Engineer: An arginine on a strand of our target, a PRC-barrel domain protein from Kribbella, meets both chains of the starting antibody Fv.

The target sequence is MNSDRGPEESSAHTLVRLADVALELADPADDVRGRKVVDRNGDQVGKVDGLIIDEAERRVRFLEVGSGGFLGLGEHKQLVPVEAITRVDEDAVHIAPERTQVAGGPAYDPDLEPERRYYDDVYTYYDYPPFGGPYPR

The starting design is VH: EVQLVQSGAEVKKPGESLKISCKGSGYFFTYFLIGWVRQMPGKGLEWMGDIGTFLSLLYYSEKFKVQVTISADKSISTAYLQWSSLKASDTAMYYCARDDLSFGNALAYWGQGTLVTVSS VL: DIVMTQTPLSLSVTPGQPASISCRSSQSLLNSYGKTLLHWYLQKPGQSPQLLIYEASNRFEGVPDRFSGSGSGTDFTLKISRVEAEDVGVYYCMQNAGGLPTFGQGTKVEIK

Predicted complex (target, then binder):
Amino acid sequence: MNSDRGPEESSAHTLVRLADVALELADPADDVRGRKVVDRNGDQVGKVDGLIIDEAERRVRFLEVGSGGFLGLGEHKQLVPVEAITRVDEDAVHIAPERTQVAGGPAYDPDLEPERRYYDDVYTYYDYPPFGGPYPR
Amino acid sequence: EVQLVQSGAEVKKPGESLKISCKGSGYFFTYFLIGWVRQMPGKGLEWMGDIGTFLSLLYYSEKFKVQVTISADKSISTAYLQWSSLKASDTAMYYCARDDLSFGNALAYWGQGTLVTVSS
Amino acid sequence: DIVMTQTPLSLSVTPGQPASISCRSSQSLLNSYGKTLLHWYLQKPGQSPQLLIYEASNRFEGVPDRFSGSGSGTDFTLKISRVEAEDVGVYYCMQNAGGLPTFGQGTKVEIK
């Protein structure tokens, strides 16, 4: 059982905020930070405060969503898996979950480095396969 | 079934521009990386870079990041490798490949290759 | 960048005999998910590369069981228990465990 605690014990977390690393987006229009997040009914959930990148797999994993659109209010932040996105346009990122589902999810504090299990719990909460397994639907 | 179909062979002169393509089919294009691999004549494989096709996250090998531009058009499930000004040293076979999370992000599926010849 | 070093660079094998190819990395290939991200590819003459072994020891679908991979940390081995004519080509190891992906130099396998 030499590795039963997994990669969370590494000093190099694979999940990082885009703002904390020097990565490029090929198209600046794909940078959705600051856009509204709207649910399946068109109701505003919040705004995209950040993007969580999986550096080992080199892909975006989560939207960091600020409740009510306020930046810097960490107690109102949630992670939404990118698998939940149904459409992206100039004004908004559209997601399948309803606002109440997002509000009920595991709270995210960007000032803390969550354990790997937290990210798996977010995927489980939204009923998606855990990342690192089969490709998402 | 997963398929990657690349654009055809190119014969170019130094200084010309070029954009080659890799069209994916048989899978959901936006959930996978498309990587580009160069093979110079008689030489080994060199990873050039890859692009995430959802938010177009780009990674380049340091060697190639000023030499080529990698891009994608999600609406037609196509990735691109582009030179603004070709050099004779760009003569090579260029492969696109798709990773797969189920296989440790190995490059599991490969295009047929695009031979680029740059000569006077 | 993680440097991948293959030995030998060339190998001539009598048909039916075993072959062994070594790959060494400059750093451990254990990723943050606890997986050892070392993969083996075969490029047959005139063909695109094809995945043989992923995560050090798992055969990709359709790969004959005469191919096996082993190793951990920084030292890895690809073995072919009985080389056949169709196994001719160049074998590459590749890592995607840390930083950006890198390939070994390749090992050319020929039948003598």

How do they fit together?

Analyst: All structures and binding effects here are computed rather than measured. Numbering sequentially along each chain, that arginine is target Arg58. It pairs with VH Asp50 and touches VH Leu33, VH Tyr59 and VL Pro101. Target Arg59 pairs with VH Asp99, while CDR-H2 forms backbone hydrogen bonds with target Glu24 and Ala26.

Engineer: Is affinity intact with valines in place of VH Leu33 and Leu55, and aspartates in place of VH Asn105 and VL Ser32?

Analyst: No, predicted affinity drops, so the starting design remains the parent. VH Leu33 rests on target Arg58 and VH Leu55 on target Asp30, Leu51 and Val60, while the other two only graze the target. Valines may be too short, but no reliable pose emerges to check.

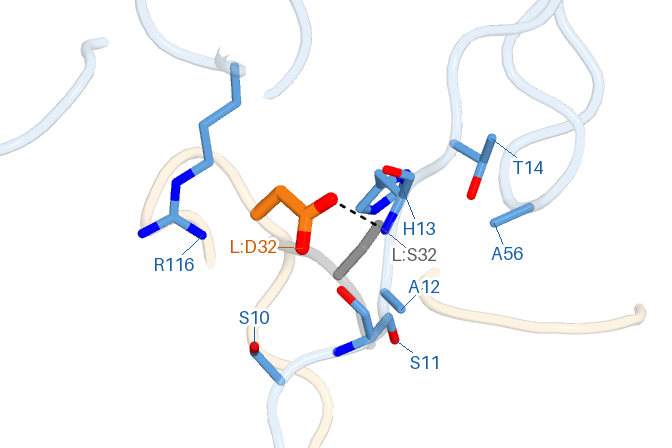
Aspartate in place of VL Ser32 near target Ala12 and Arg116, with the old side chain gray, the new orange and target residues blue. Throughout, dashed lines are the polar contacts of just the one model drawn; only those that persist from model to model count as bonds in the text.

Engineer: If the parent acquires isoleucine in place of VH Leu101, which way would binding move?

Analyst: Downward, the prediction says. This CDR-H3 leucine lies against target Arg59. Branching nearer the backbone may spoil that fit, though the variant's placement is uncertain.

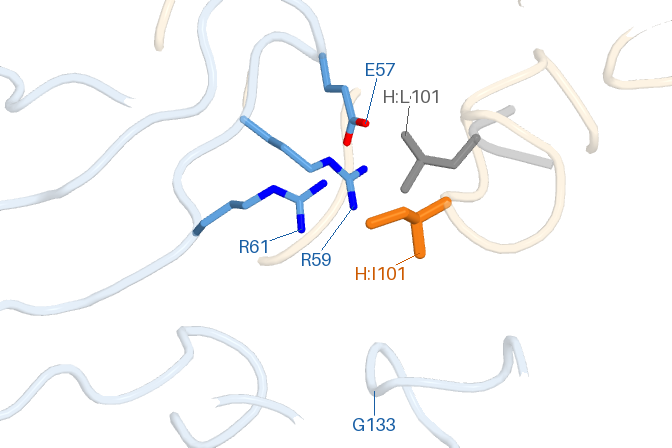
Isoleucine in place of VH Leu101, near target Arg59.

Engineer: Is tyrosine in place of VH Leu57, with aspartate in place of VH Leu101, an improvement?

Analyst: No, it is a predicted step backward, without a dependable pose. VH Leu57 nestles among target Leu25, Ile53, Arg59 and Val60, where tyrosine may be too bulky. Aspartate could pair with target Arg59, but gives up leucine's nonpolar surface.

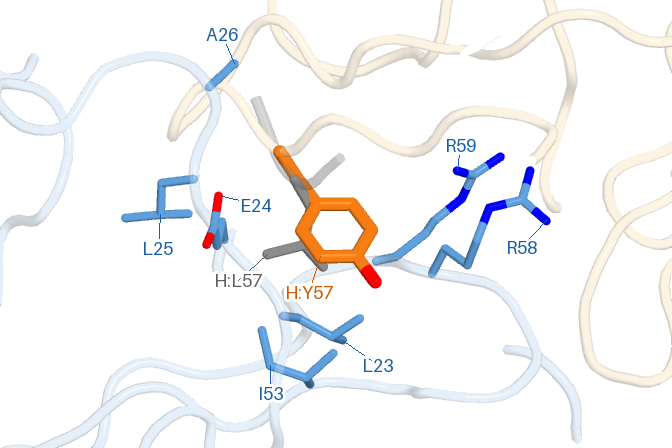
Tyrosine in place of VH Leu57, near target Leu25 and Ile53.

Engineer: Does serine in place of VL Asn31 leave affinity intact?

Analyst: Predicted affinity actually rises greatly, and this becomes the parent. Neither residue holds a steady target contact, so local contacts don't explain it. Elsewhere, VH Tyr31 gains target Tyr135, and VH Asp99 adds a salt bridge to target Arg58 and a backbone hydrogen bond to Arg59, suggesting an indirect effect.

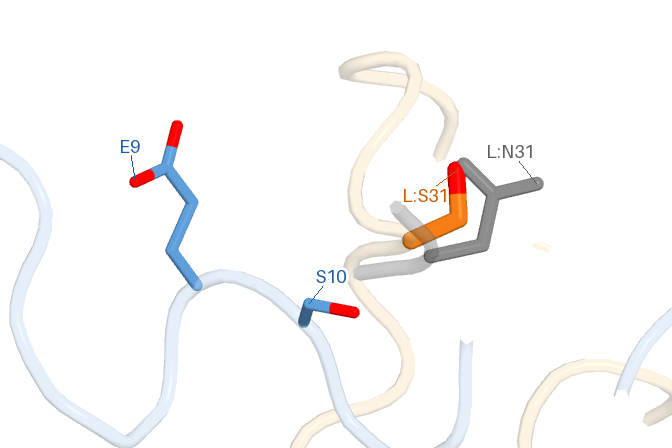
Serine in place of VL Asn31 near target Glu9 and Ser10, with the old binder laid onto the new pose.

Engineer: Suppose we put serine in place of VH Tyr31, histidine in place of VH Phe54, glycine in place of VH Asn105 and proline in place of VL Gly99. Where would binding go?

Analyst: Sharply downward in the prediction, with no trustworthy pose. VH Tyr31 touches target Val82, Glu83 and Tyr135, and VH Phe54 covers target Val32, Val60, Ile85 and Val88. Smaller, more polar replacements probably suit this largely greasy surface poorly, though the other substitutions could also alter loop shape.

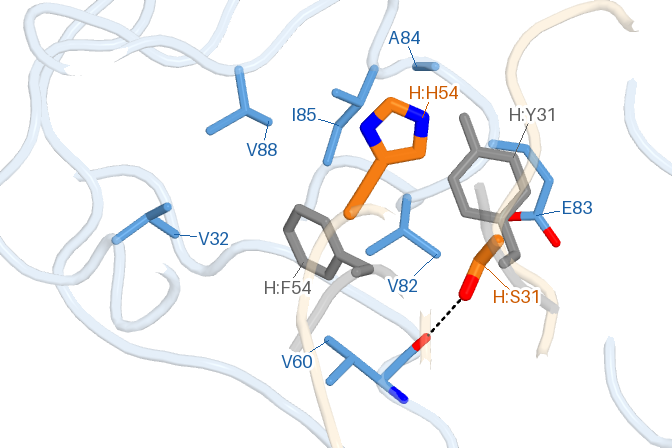
Serine and histidine in place of VH Tyr31 and Phe54, near target Val82 and Ile85.

Engineer: Is the parent improved by tryptophan in place of VH Phe29, leucine in place of VH Phe54, threonine in place of VH Leu57 and alanine in place of VL Gly99?

Analyst: No, predicted binding is far worse, and the pose differs. VH Leu54 leaves target Ile85 and Val88 for Leu25, keeping Val60. VH Thr57 trades hydrophobic packing for a hydrogen bond to the target Arg58 backbone. The other two make little contact, so lost packing is a plausible cause.

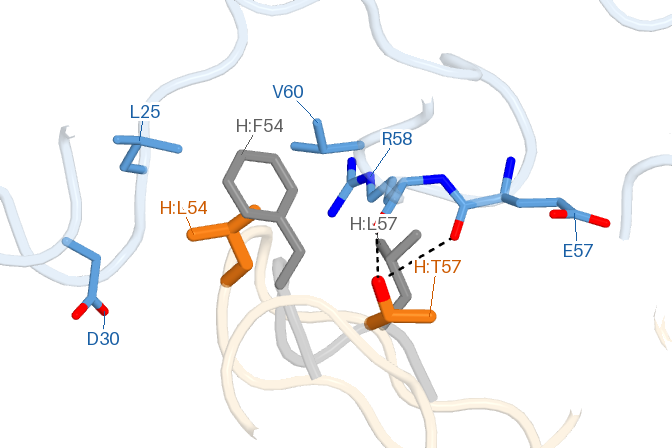
Leucine and threonine in place of VH Phe54 and Leu57 near target Leu25 and Val60, with the old binder laid onto the new pose.

Engineer: Does affinity hold with phenylalanine in place of VH Leu33?

Analyst: No, computed affinity falls steeply. The CDR-H1 leucine fits against target Arg58 and Arg59. A ring may crowd these particular surroundings, but there is no firm pose to confirm it.

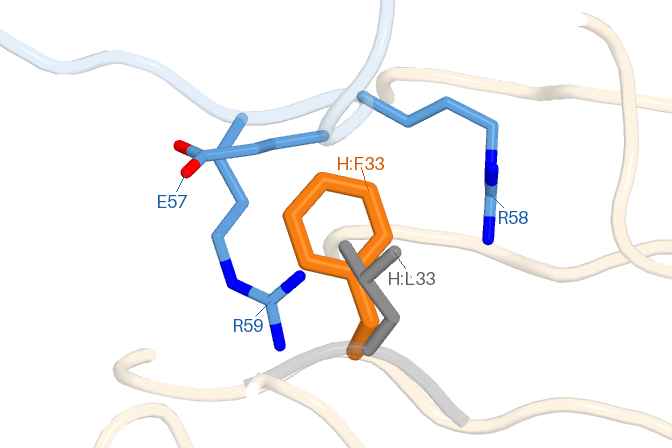
Phenylalanine in place of VH Leu33 near target Arg58 and Arg59, laid onto the parent's pose.

Engineer: Which way would binding move if that phenylalanine comes with aspartate in place of VH Gly52, lysine in place of VL Leu37 and leucine in place of VL Pro101?

Analyst: Upward, by prediction, and all four carry forward. The pose shifts, and VH Phe33 lies against target Arg58, Arg59 and Tyr135. VL Lys37 forms a salt bridge with target Glu57, where leucine had no steady contact. VH Asp52 and VL Leu101 only brush the target. Since phenylalanine alone fares badly, its companions presumably accommodate or outweigh it.

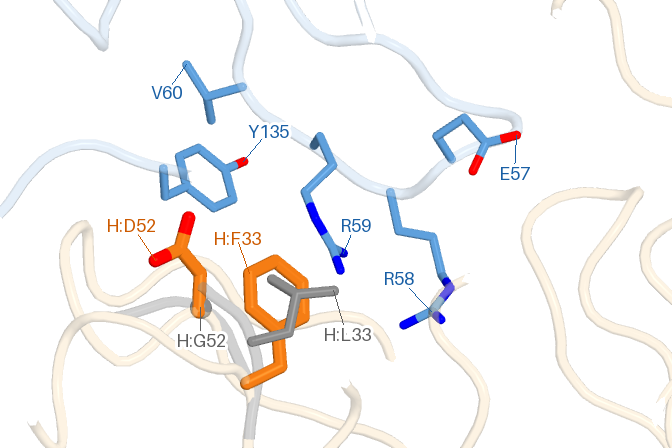
Phenylalanine and aspartate in place of VH Leu33 and Gly52, near target Arg58 and Tyr135.

Engineer: Is it an improvement to have leucine in place of VH Tyr31, aspartate in place of VH Tyr59, leucine in place of VL Ser31 and serine in place of VL Tyr33?

Analyst: No, it is a large predicted setback, and the pose is unresolved. Three contacting rings disappear: VH Tyr31 from target Pro136 and Arg137, VH Tyr59 from target Leu23 and Arg58, and VL Tyr33 from target Asp54, Glu57, Arg116 and Phe131. Any of these losses could matter.

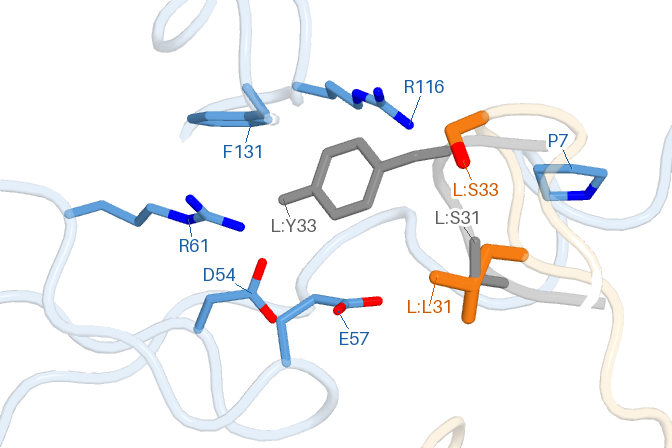
Serine and leucine in place of VL Tyr33 and Ser31 near target Asp54 and Glu57, laid onto the parent's pose.

Engineer: Is affinity preserved with glutamine in place of VH Asp50 and isoleucine in place of VH Phe54?

Analyst: No, modelled affinity drops. Neutral glutamine loses the salt bridge to target Arg58, and isoleucine touches target Val88 where phenylalanine touched Ile85. The pose also shifts, parting VH Phe33 from target Arg58. Either substitution could be responsible.

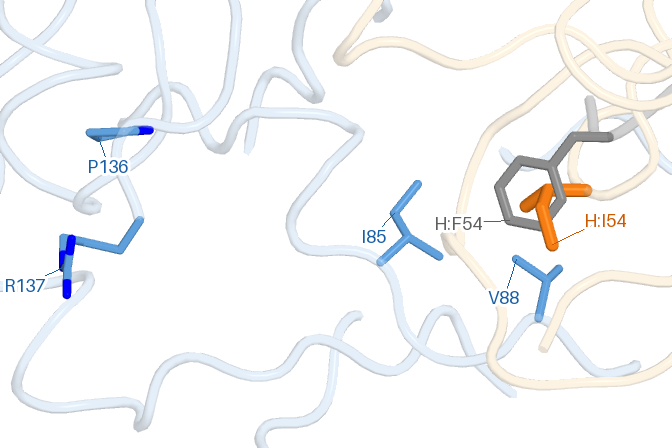
Isoleucine in place of VH Phe54, near target Ile85 and Val88.

Engineer: With tyrosine in place of VH Leu58, where would binding head?

Analyst: Far downward, according to the prediction. The leucine's backbone bonds to target Glu24 while it lies along Glu24, Leu25 and Ala26. A larger ring might disturb that close pairing, although the variant cannot be placed reliably.

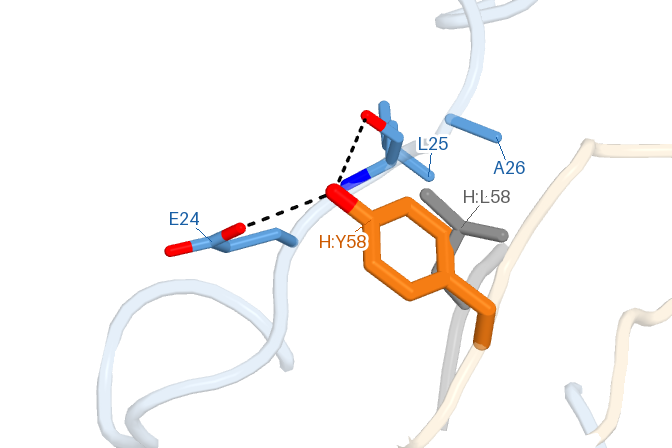
Tyrosine in place of VH Leu58, near target Glu24 and Ala26.

Engineer: Do we improve on the parent with tyrosine in place of VH Phe33, glycine in place of VH Ser56, tryptophan in place of VL Tyr33 and tyrosine in place of VL Gly34?

Analyst: No, predicted binding is on par, and the parent stays. VH Tyr33 keeps target Arg58 and Arg59, and VL Trp33 still hydrogen bonds to target Asp54. VH Gly56 keeps the backbone bond to target Ala26 but loses Asp30, while VL Tyr34 skims target Arg116. Gains and losses may cancel.

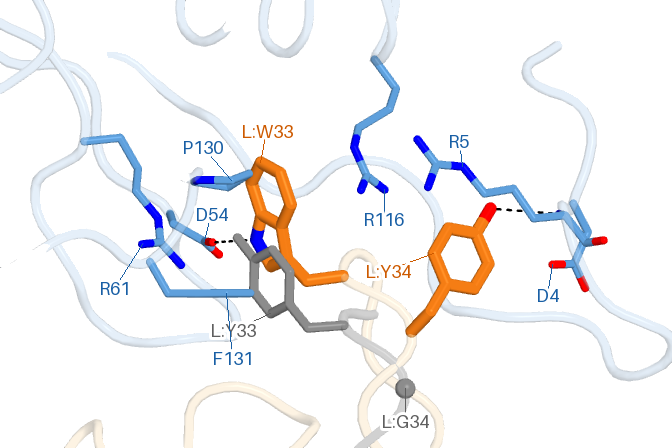
Tryptophan and tyrosine in place of VL Tyr33 and Gly34, near target Asp54 and Arg116.

Engineer: Does glutamine in place of VH Tyr59 leave affinity intact?

Analyst: No, expected affinity drops. Glutamine still reaches target Arg58 but loses Leu23. As the pose shifts, VH Asp50 loses its salt bridge to that arginine and VH Phe33 its packing, suggesting that the tyrosine ring helps organize the cluster.

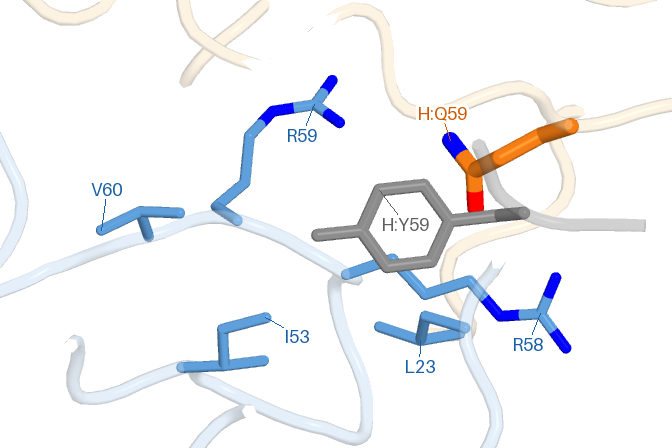
Glutamine in place of VH Tyr59, near target Leu23 and Arg58.

Engineer: If the parent takes aspartate in place of VH Ser56, how would binding move?

Analyst: Steeply downward in the model, with no settled pose. Serine hydrogen bonds to target Asp30, so aspartate would probably bring two negative charges together. Repulsion would also explain why the round containing glycine here stays level despite losing that bond.

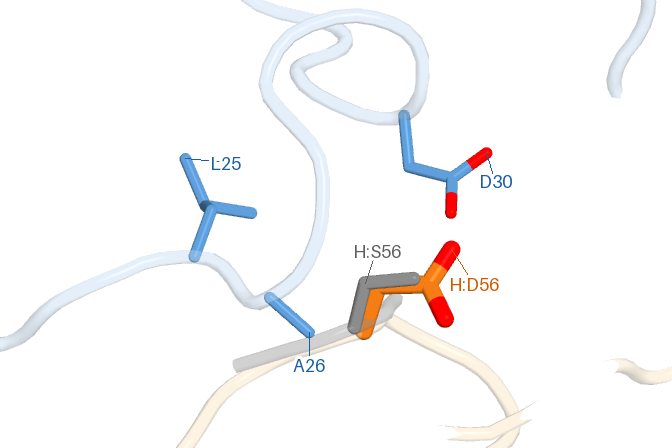
Aspartate in place of VH Ser56 near target Asp30, laid onto the parent's pose.

Engineer: Is binding better with valine in place of VH Leu55, glycine in place of VH Ser56, isoleucine in place of VH Leu101 and aspartate in place of VL Gly99?

Analyst: No, it is predicted to be much worse. VH Val55 meets target Leu25 instead of Val60, VH Gly56 loses target Asp30, and VL Asp99 exchanges a backbone bond with target Ala56 for one to Arg58. VH Ile101 adds contact with target Arg59, yet isoleucine alone hurts an earlier parent. No single cause is isolated.

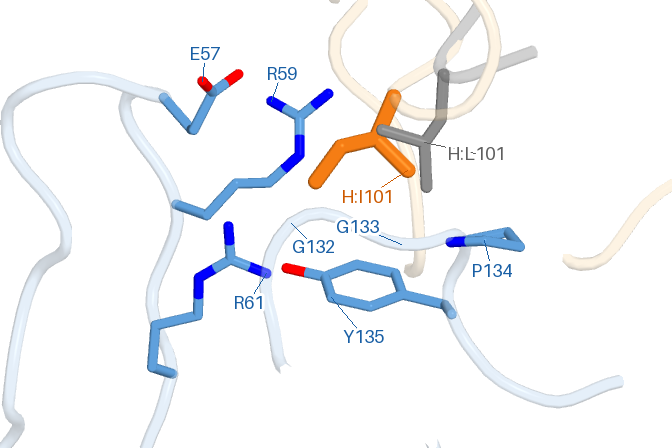
Isoleucine in place of VH Leu101, near target Arg59 and Gly133.

Engineer: Does affinity hold with phenylalanine in place of VH Tyr31, glutamates in place of VH Phe33 and Tyr59, and glutamine in place of VL Ser32?

Analyst: No, computed affinity plunges, and no credible pose remains. VH Phe31 lacks the hydroxyl that could bond to target Arg137, and VL Gln32 may crowd target Ser11. The glutamates remove two rings from target Arg58, where complementary charge perhaps cannot replace packing.

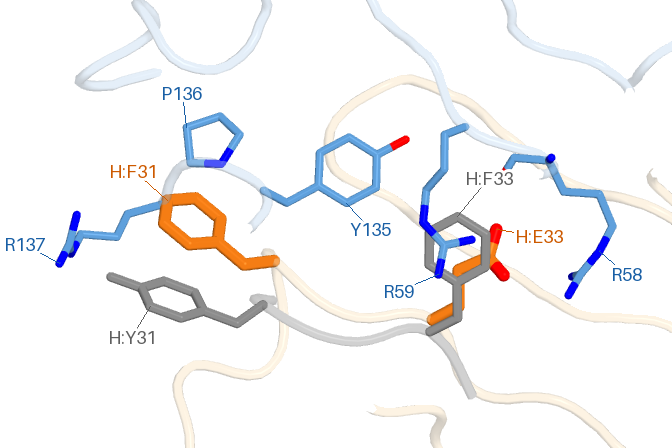
Phenylalanine and glutamate in place of VH Tyr31 and Phe33 near target Arg58 and Arg137, laid onto the parent's pose.

Engineer: With phenylalanines in place of VH Leu55 and Leu101, which way would binding move?

Analyst: Strongly upward in the prediction, and both are kept. Where VH Leu55 touches only target Val60, phenylalanine also reaches Val32, Leu51, Val82, Ile85 and Tyr135. VH Phe101 rests on target Pro134 instead of Gly132 and Gly133. Better filling of a hydrophobic pocket and ring-on-proline packing are both plausible, but their shares cannot be separated.

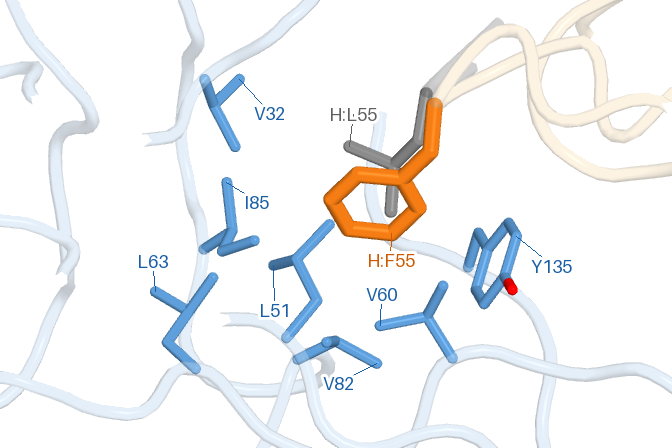
Phenylalanine in place of VH Leu55, among target Val32, Leu51, Val60 and Ile85.

Engineer: Which design is best overall?

Analyst: That one, predicted to bind far better than the start, with a confidently modelled interface. It carries VH Phe33, Asp52, Phe55 and Phe101, and VL Ser31, Lys37 and Leu101.

Its sequence is VH: EVQLVQSGAEVKKPGESLKISCKGSGYFFTYFFIGWVRQMPGKGLEWMGDIDTFFSLLYYSEKFKVQVTISADKSISTAYLQWSSLKASDTAMYYCARDDFSFGNALAYWGQGTLVTVSS VL: DIVMTQTPLSLSVTPGQPASISCRSSQSLLSSYGKTKLHWYLQKPGQSPQLLIYEASNRFEGVPDRFSGSGSGTDFTLKISRVEAEDVGVYYCMQNAGGLLTFGQGTKVEIK

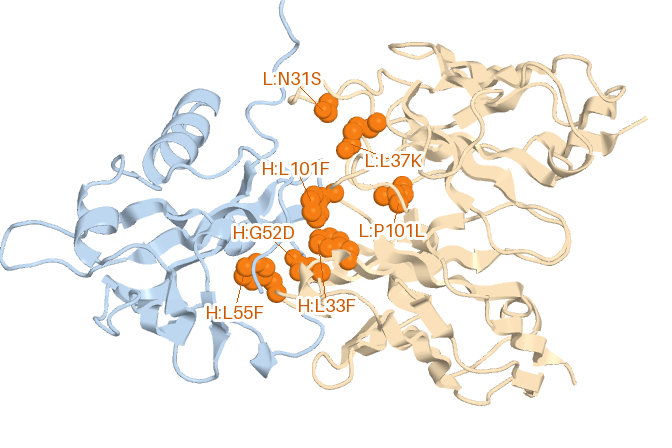
The final complex, with the target pale blue, the binder pale orange and side chains that differ from the start as orange spheres.

Engineer: What does this target want from a binder?

Analyst: The predictions favor a largely hydrophobic CDR-H2. VH Phe54 and Phe55 cover the nonpolar patch around target Ile85, VH Leu57 and Leu58 lie along target Leu25, and small, uncharged VH Ser56 sits beside target Asp30.

Around target Arg58 and Arg59, they favor acids at VH 50 and 99 together with rings at VH 59 and 33, the latter seen to succeed only with its accompanying substitutions. Aromatics at VH 31 and 101 meet the target's C-terminal tail, a hydrogen-bonding aromatic at VL 33 meets target Asp54, and VL Lys37 pairs with target Glu57.

Single substitutions argue against aspartate at VH 56, tyrosine at VH 58, glutamine at VH 59 and isoleucine at VH 101. Combined rounds also discourage, less conclusively, shrinking the hydrophobic contacts or making them polar.